A nanobody against a FeoA-like domain

The surface covered by this nanobody ran from a helical patch, across the edge of a β-sheet, to a loop carrying a proline and a phenylalanine. It belonged to a FeoA-like domain-containing protein from Bdellovibrionales, of a family associated with ferrous iron transport. All structures and binding outcomes here were computed, and none was measured.

Target sequence: MESVENPDQTLADMPIGAVSQIQKLSGDMELNRRLREIGFYEGAIIKVQGRMPFHGPMVIELDSCSLALRLGEAQQLIVRRCP

Starting nanobody: EVQLVESGGGTVQPGGSLRLSCEVSGTNFSDSDVGWDRQAPGKQRELVATISSDGRTDYADSVKGRFAISRDKDKNTVYLEMNNLKPEDTAVYYCDVIYYDSRLGLLFVSWGQGTQVTVSS

A model of the two together, with the target as the first chain:
């Protein structure tokens, strides 16, 4: 069984411009519920648009929505970078 | 619906000045962080300046000392004063707002349509 895929990483580790697929919402149950309500669930494709200053939130694009996730929140999303 | 409308762009000579304005509606402006980004042809969008809801400002190194961000909470407007403009400042400038959606309990970002700033002799 040989499959060449990018490794799973936290969203917080993704560089600006990275396109990734959500593999797991591993964090707080309340945050996970809210994220799923706007389409952030396993299999969804997201893009890192940028990062705000002062160690501020990461800006993540899904479809036409841009969500601001704090670093601690982004660390709880497991993603796989798309080729 | 959150809307942002930029104005004040134009063409100036090197060393010139411009003042950009952005009116923000559809959210609580006083509780929001606002800022300016820019994108030059063939380059990635970059953060230029931000002003947080508590008044803290930050600037890209390339514009420190030349640009000043401010806001008027009564007019729901954020400004960017650009002085000593250089050809490298040529770009489309977008204002942005980070706002809280209390129904969803999440922070979102919106951008305006952009205004062109051109610095040429």
């Amino acid at each position: 069984m040989e499959s060449v895929e990018n490794p799973d990483q936290t969203l917080a580790d993704m560089p600006i411009g990275a396109v990734s697929q959500i593999q797991k919402l591993s964090g707080d149950m309340e945050l996970n519920r809210r994220l799923r309500e706007i389409g952030f669930y396993e299999g969804a494709i997201i893009k890192v648009q940028g990062r705000m200053p002062f160690h501020g939130p990461m800006v993540i694009e899904l479809d036409s929505c841009s969500l601001a996730l704090r670093l601690g929140e982004a660390q709880q999303l497991i993603v796989r970078r798309c080729p | 619906e959150v809307q942002l409308v930029e104005s004040g762009g134009g063409t100036v000579q090197p060393g010139g000045s411009l003042r950009l304005s952005c009116e923000v509606s559809g959210t609580n402006f006083s509780d929001s962080d606002v800022g300016w980004d820019r994108q030059a042809p063939g380059k990635q969008r970059e953060l230029v300046a931000t002003i947080s809801s508590d008044g803290r400002t930050d600037y890209a190194d390339s514009v420190k000392g030349r640009f000043a961000i401010s806001r008027d909470k009564d007019k729901n407007t954020v400004y960017l004063e650009m002085n000593n403009l250089k050809p490298e400042d040529t770009a489309v400038y977008y204002c942005d707002v980070i706002y809280y959606d209390s129904r969803l309990g999440l922070l979102f970002v919106s951008w305006g349509q952009g205004t062109q700033v051109t610095v040429s002799s």

Residues are numbered sequentially along each chain, without an antibody numbering scheme. In the starting model, the binder's CDR3 paired with a target strand through backbone hydrogen bonds, L107 to A68 and V109 to S66. Beside them, the binder's L104, L106 and F108 gathered around the target's helical I38, with L106 and F108 also reaching its L67. At the other end, the binder's L47, T50, D58 and I98 covered the target's M52, P53 and F54.

The first design, L107R/F108R in CDR3, was predicted to bind worse than the starting nanobody. The binder's R107 kept the backbone bond to the target's A68 but brought a positive charge near the target's R70. R108 only grazed the strand, where phenylalanine had lain against the target's I38, C65 and L67. Charge repulsion and lost hydrophobic contact could both have contributed.

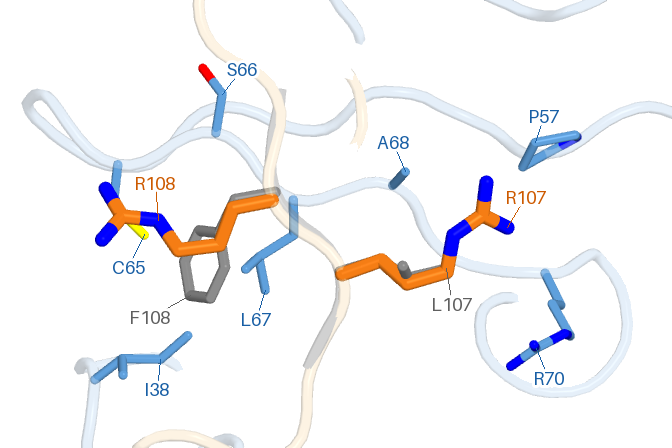
L107R/F108R near the target's I38, L67, A68 and R70, with old side chains in gray, new ones in orange and target residues in blue. Dashes in these pictures mark polar contacts in a single prediction; the discussion ignores those that don't recur across predictions.

G105Q/F108L weakened the modelled interface relative to the start. The binder's Q105 rested against the target's R34, replacing glycine's backbone hydrogen bond to it. L108 merely brushed the target's S66 and L67. Leucine is hydrophobic too, but apparently could not fill the ring's place, although the two swaps were not separated.

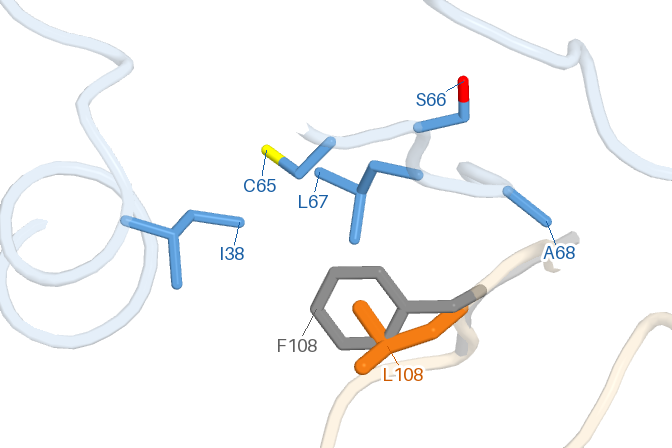
F108L beside the target's I38, C65, S66 and L67.

According to the prediction, I98S/G105N also bound worse than the start. The binder's I98 had touched the target's M52, and G105 had bonded to the target's R34. Serine removed nonpolar bulk and asparagine restricted a flexible backbone position, but the complex was too uncertain to show which mattered.

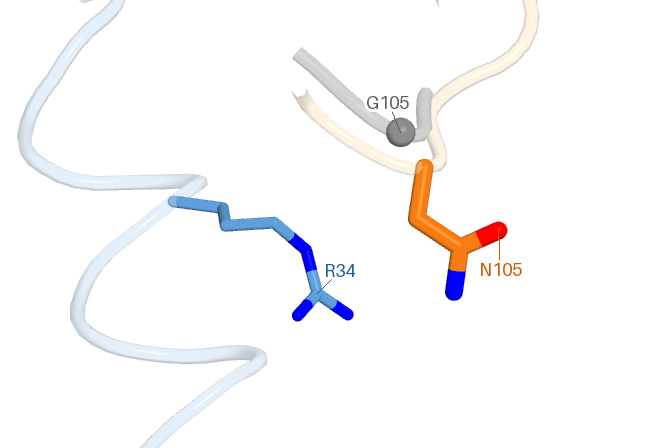
G105N beside the target's R34.

With T50V/F108Y, the nanobody was expected to bind far less tightly than the start, and it could not be placed reliably. The binder's T50, in CDR2, had touched the target's P53, and valine is nearly the same shape. Tyrosine added a hydroxyl to a ring that had sat among the target's I38, C65 and L67. That seems the likelier problem, though the pair cannot establish it.

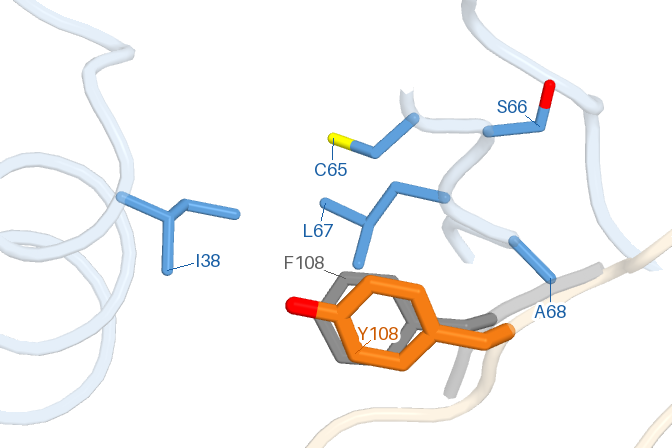
F108Y with the target's I38, C65 and L67.

L106Y alone gave much weaker predicted binding than the start. The binder's leucine had fitted between the target's R34, I38 and L67, where helix meets sheet. No dependable structure emerged for the variant, so it is only an inference that a long, flat ring with a polar tip suits this spot poorly.

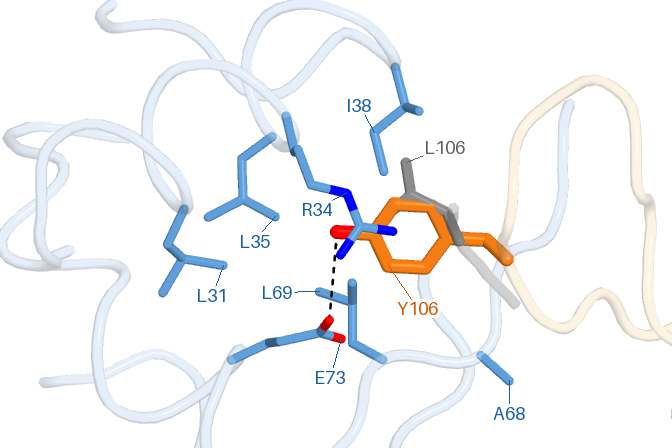
L106Y among the target's L31, R34, L35 and I38.

F108W probably bound far worse than the start as well, and its position on the target was unresolved. Tryptophan kept the aromatic character of the binder's F108 while adding bulk and a polar NH. The space by the target's I38, C65 and L67 therefore seemed to need a particular size and shape as well as a ring.

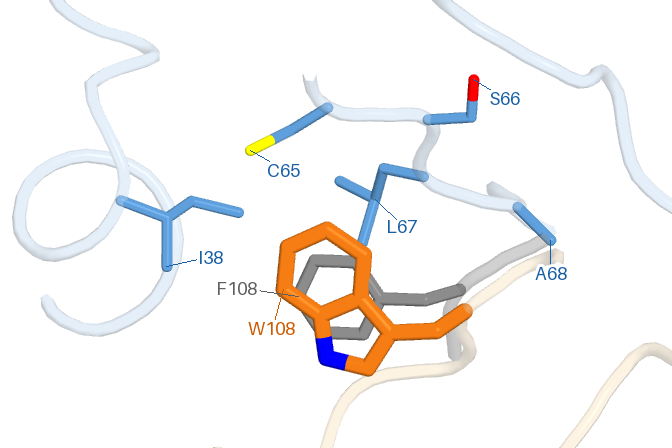
F108W against the target's I38, C65 and L67.

G105S/L106I sharply weakened the computed interface compared with the start, leaving no trustworthy arrangement to inspect. Both binder positions had contacted the target's R34. Isoleucine has leucine's volume but branches closer to the backbone, which might spoil the fit against the target's I38 and L67. The loss of glycine could also have played a part.

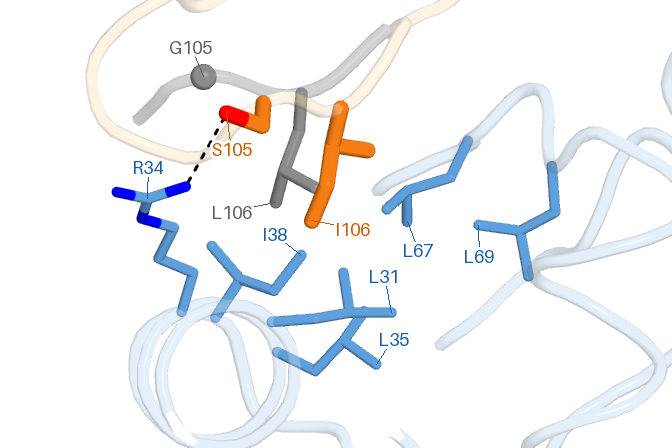
G105S/L106I near the target's R34, L35, I38 and L67.

The prediction for L104V/L106I was likewise far below the start, again without a reliable complex. Both binder leucines had touched the target's I38, and both became β-branched. Since L106I had now appeared in two poor designs, it was a reasonable suspect, but it was never tested alone.

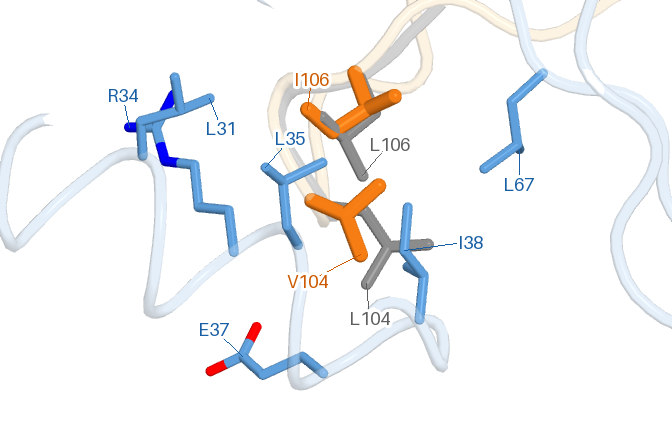
L104V/L106I near the target's R34, E37, I38 and L67.

With T50S, the nanobody was expected to bind about as tightly as the start. Removing the methyl group cost this binder position its contact with the target's P53, and serine found no lasting replacement. That contact evidently contributed little, and the starting sequence remained the best design so far.

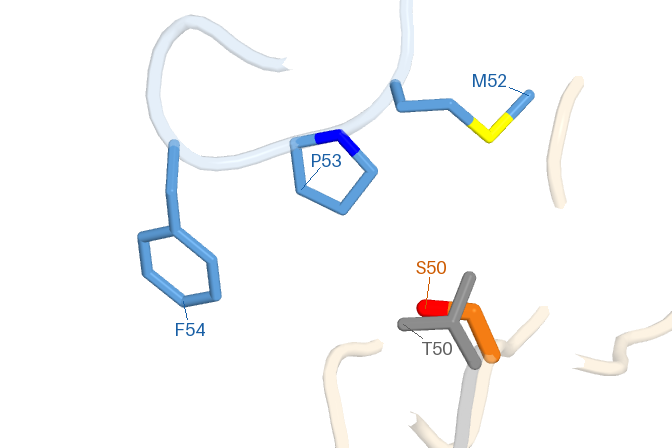
T50S beside the target's M52, P53 and F54.

T50R/L107S was predicted to bind more strongly than the start and became the best design so far. The binder's R50 reached the target's M52, where threonine had touched P53, plausibly using the long nonpolar stem of arginine. S107 gave up leucine's side-chain contact with the target's A68 but kept the backbone bond, and it put no charge near the target's R70. Either swap could have supplied the gain.

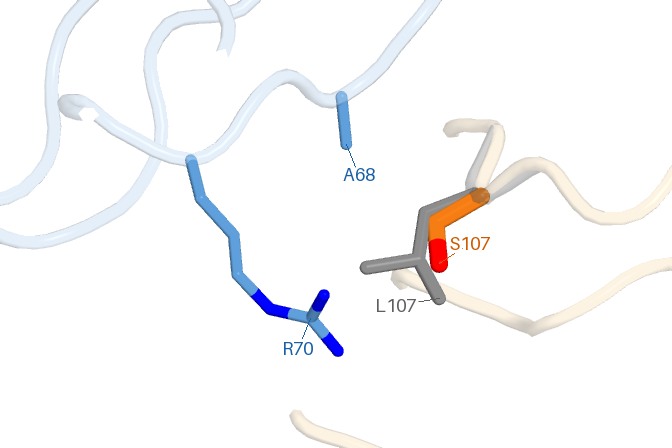
L107S beside the target's A68 and R70.

Built on that design, L104P/G105D probably bound far worse, and no convincing complex was obtained. Proline replaced a binder leucine that had touched the target's I38, while aspartate replaced the glycine by the target's R34. Together they would constrain the CDR3 backbone, and any attraction between aspartate and arginine was evidently not enough to compensate.

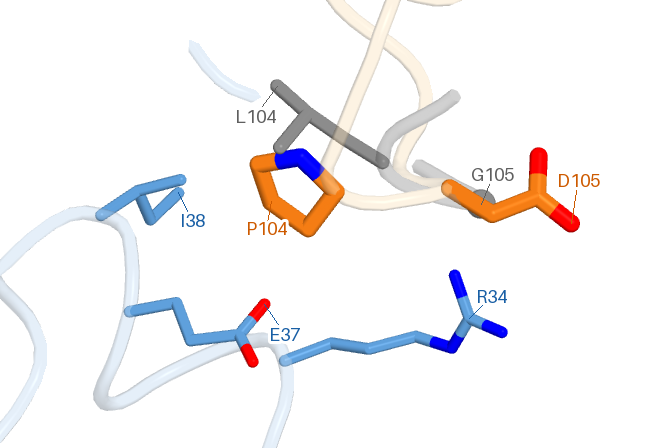
L104P/G105D near the target's R34, E37 and I38.

S52T/R103S strengthened the modelled interface over the best design so far, and both swaps were kept. The binder's S52 had made no steady contact, whereas T52, with its extra methyl, met the target's F54. The binder's R56 also settled against that ring, and its L106 gained the target's L35. Position 103 stayed clear of the target before and after. The contacts point toward T52, but an indirect effect of R103S cannot be excluded.

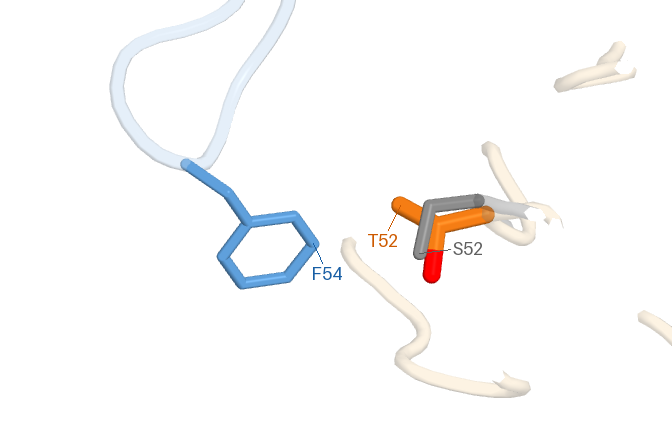
S52T next to the target's F54.

According to the prediction, D58W bound far better than the best design so far, and it was carried forward. The binder's aspartate had by then been lying against the target's P53 and F54, and tryptophan touched the same residues, while framework L47 regained the target's M52. The likely explanation is that a broad aromatic face complements proline and phenylalanine much better than a carboxylate, which is costly to strip of water. Here the gain belonged to a single swap.

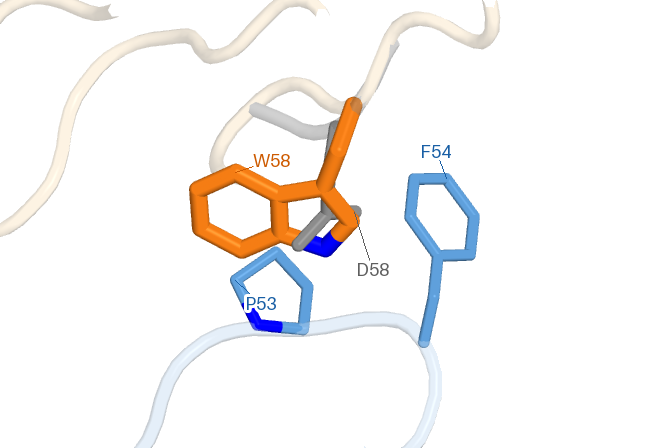
D58W against the target's P53 and F54.

With R50L/T57S, binding was expected to stay about level with the best design so far, and the swaps were not kept. The binder's L50 retained the target's P53 but lost M52, both of which arginine had been touching, and its L47 shifted from M52 to P53. Binder position 57 only skimmed the target's F54 either way. A positive charge at position 50 thus appeared dispensable.

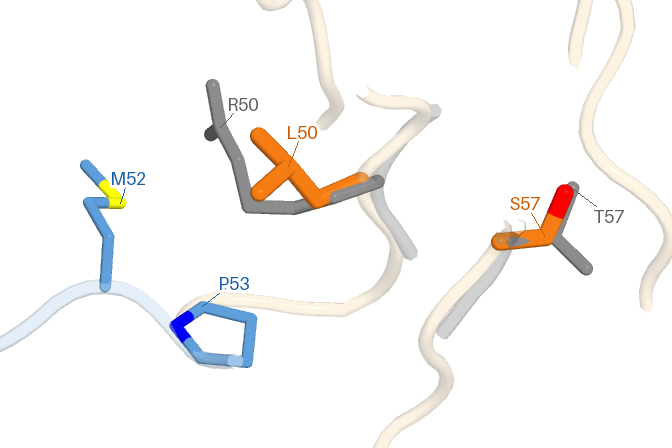
R50L/T57S near the target's M52 and P53.

L106Y/S107G gave far weaker predicted binding than the best design so far. The binder's Y106 still touched the target's R34, L35, I38 and L67, and G107 still bonded to its A68. However, the binder's L104 lost the target's I38, and F108 lost both I38 and C65, which a new contact from Y100 to the target's R70 did not offset. Tyrosine may have pushed its neighbors away, consistent with its poor result alone, though glycine could also have loosened the strand.

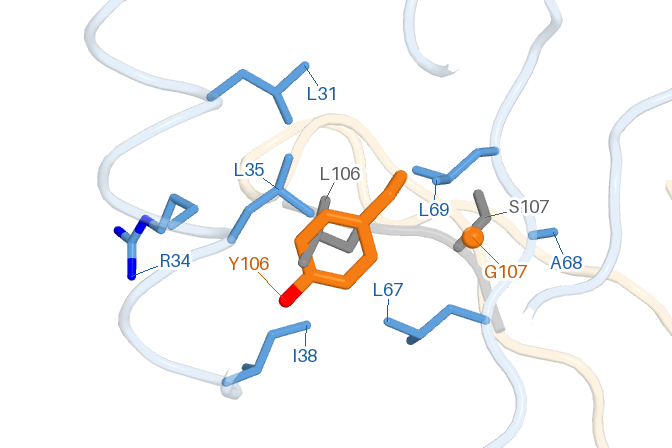
L106Y/S107G with the target's R34, L35, I38, L67 and A68.

T57I/F108P probably bound far worse than the best design so far. The binder's I57 stayed at the fringe of the target's F54, as threonine had. P108 lost the ring's hold on the target's I38 and C65 and only brushed the strand, while the binder's L104 left the target's I38 and L106 left its R34. New contacts appeared elsewhere, but the pattern suggests that CDR3 had slipped away from the helix.

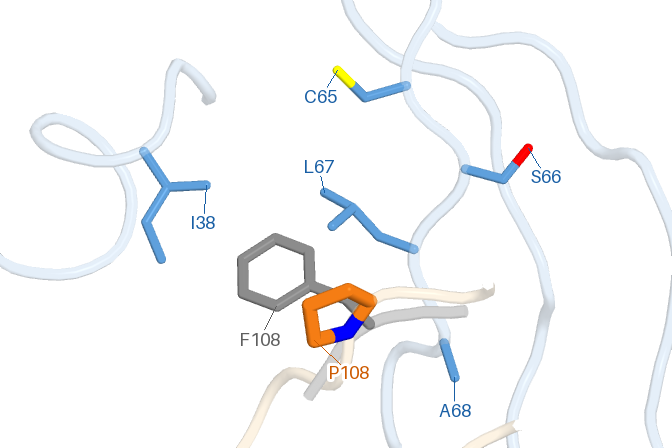
F108P beside the target's I38, C65, S66 and L67.

R56W/F108V greatly weakened the computed interface relative to the best design so far. The binder's W56 did not keep arginine's contact with the target's F54, and T52 lost that ring too. V108 was apparently too short to reach the target's I38, and it only grazed the strand. Several binder residues gained contact with the target's A68, but both ends of the interface had suffered, so neither swap can take all the blame.

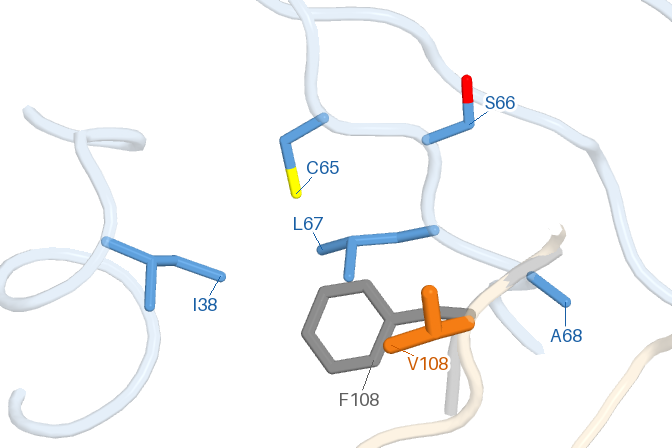
F108V near the target's I38, C65, L67 and A68.

According to the prediction, G105F bound about the same as the best design so far, and it was not kept. The binder's glycine by then only grazed the target's R34, and phenylalanine lay against it without evident benefit. Glycine was therefore not essential in this background, which cautions against blaming position 105 for the earlier paired losses.

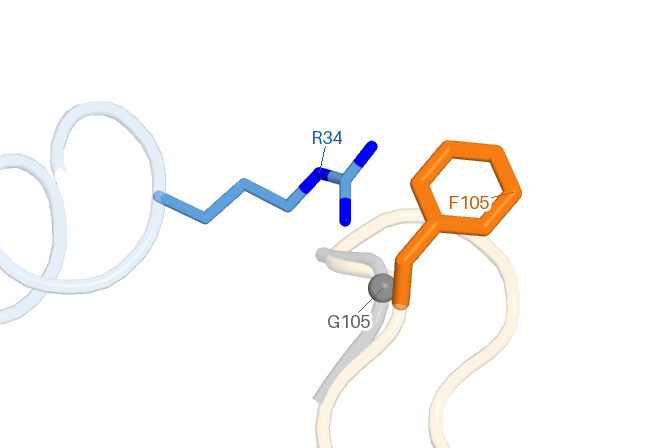
G105F beside the target's R34.

The best design overall carried T50R/S52T/D58W/R103S/L107S. It was predicted to bind far better than the start, with a confidently modelled interface.

Final nanobody: EVQLVESGGGTVQPGGSLRLSCEVSGTNFSDSDVGWDRQAPGKQRELVARITSDGRTWYADSVKGRFAISRDKDKNTVYLEMNNLKPEDTAVYYCDVIYYDSSLGLSFVSWGQGTQVTVSS

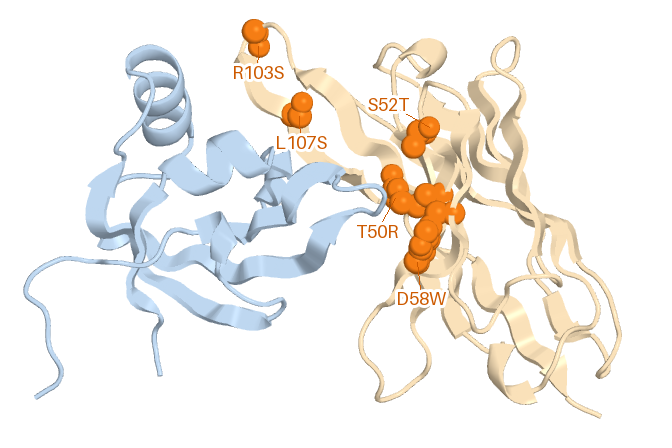
The final complex, with the target in pale blue, the binder in pale orange and side chains that differ from the start as orange spheres.

For this target, the predictions favor a CDR3 that pairs with the strand at S66 and A68 and fits nonpolar side chains closely between that strand and the helix. That means keeping the binder's L106 against the target's R34, L35, I38 and L67, and its F108 against I38, C65 and L67, flanked by L104 and V109. Every design that altered 106 or 108 fared worse, with tyrosine at 106 and tryptophan at 108 each doing so alone. Binder position 107 appears to work through its backbone, so serine suffices, while a positive charge near the target's R70 is probably best avoided. Proline in this stretch appeared only in poor designs.

At the target's M52, P53 and F54, the predictions favor broad nonpolar cover, above all tryptophan in place of aspartate at binder position 58, with T52 and R56 around F54 and L47 and I98 on M52. Binder positions 50 and 105 allow more latitude, and the extra contact from a ring at 105 brought no predicted reward.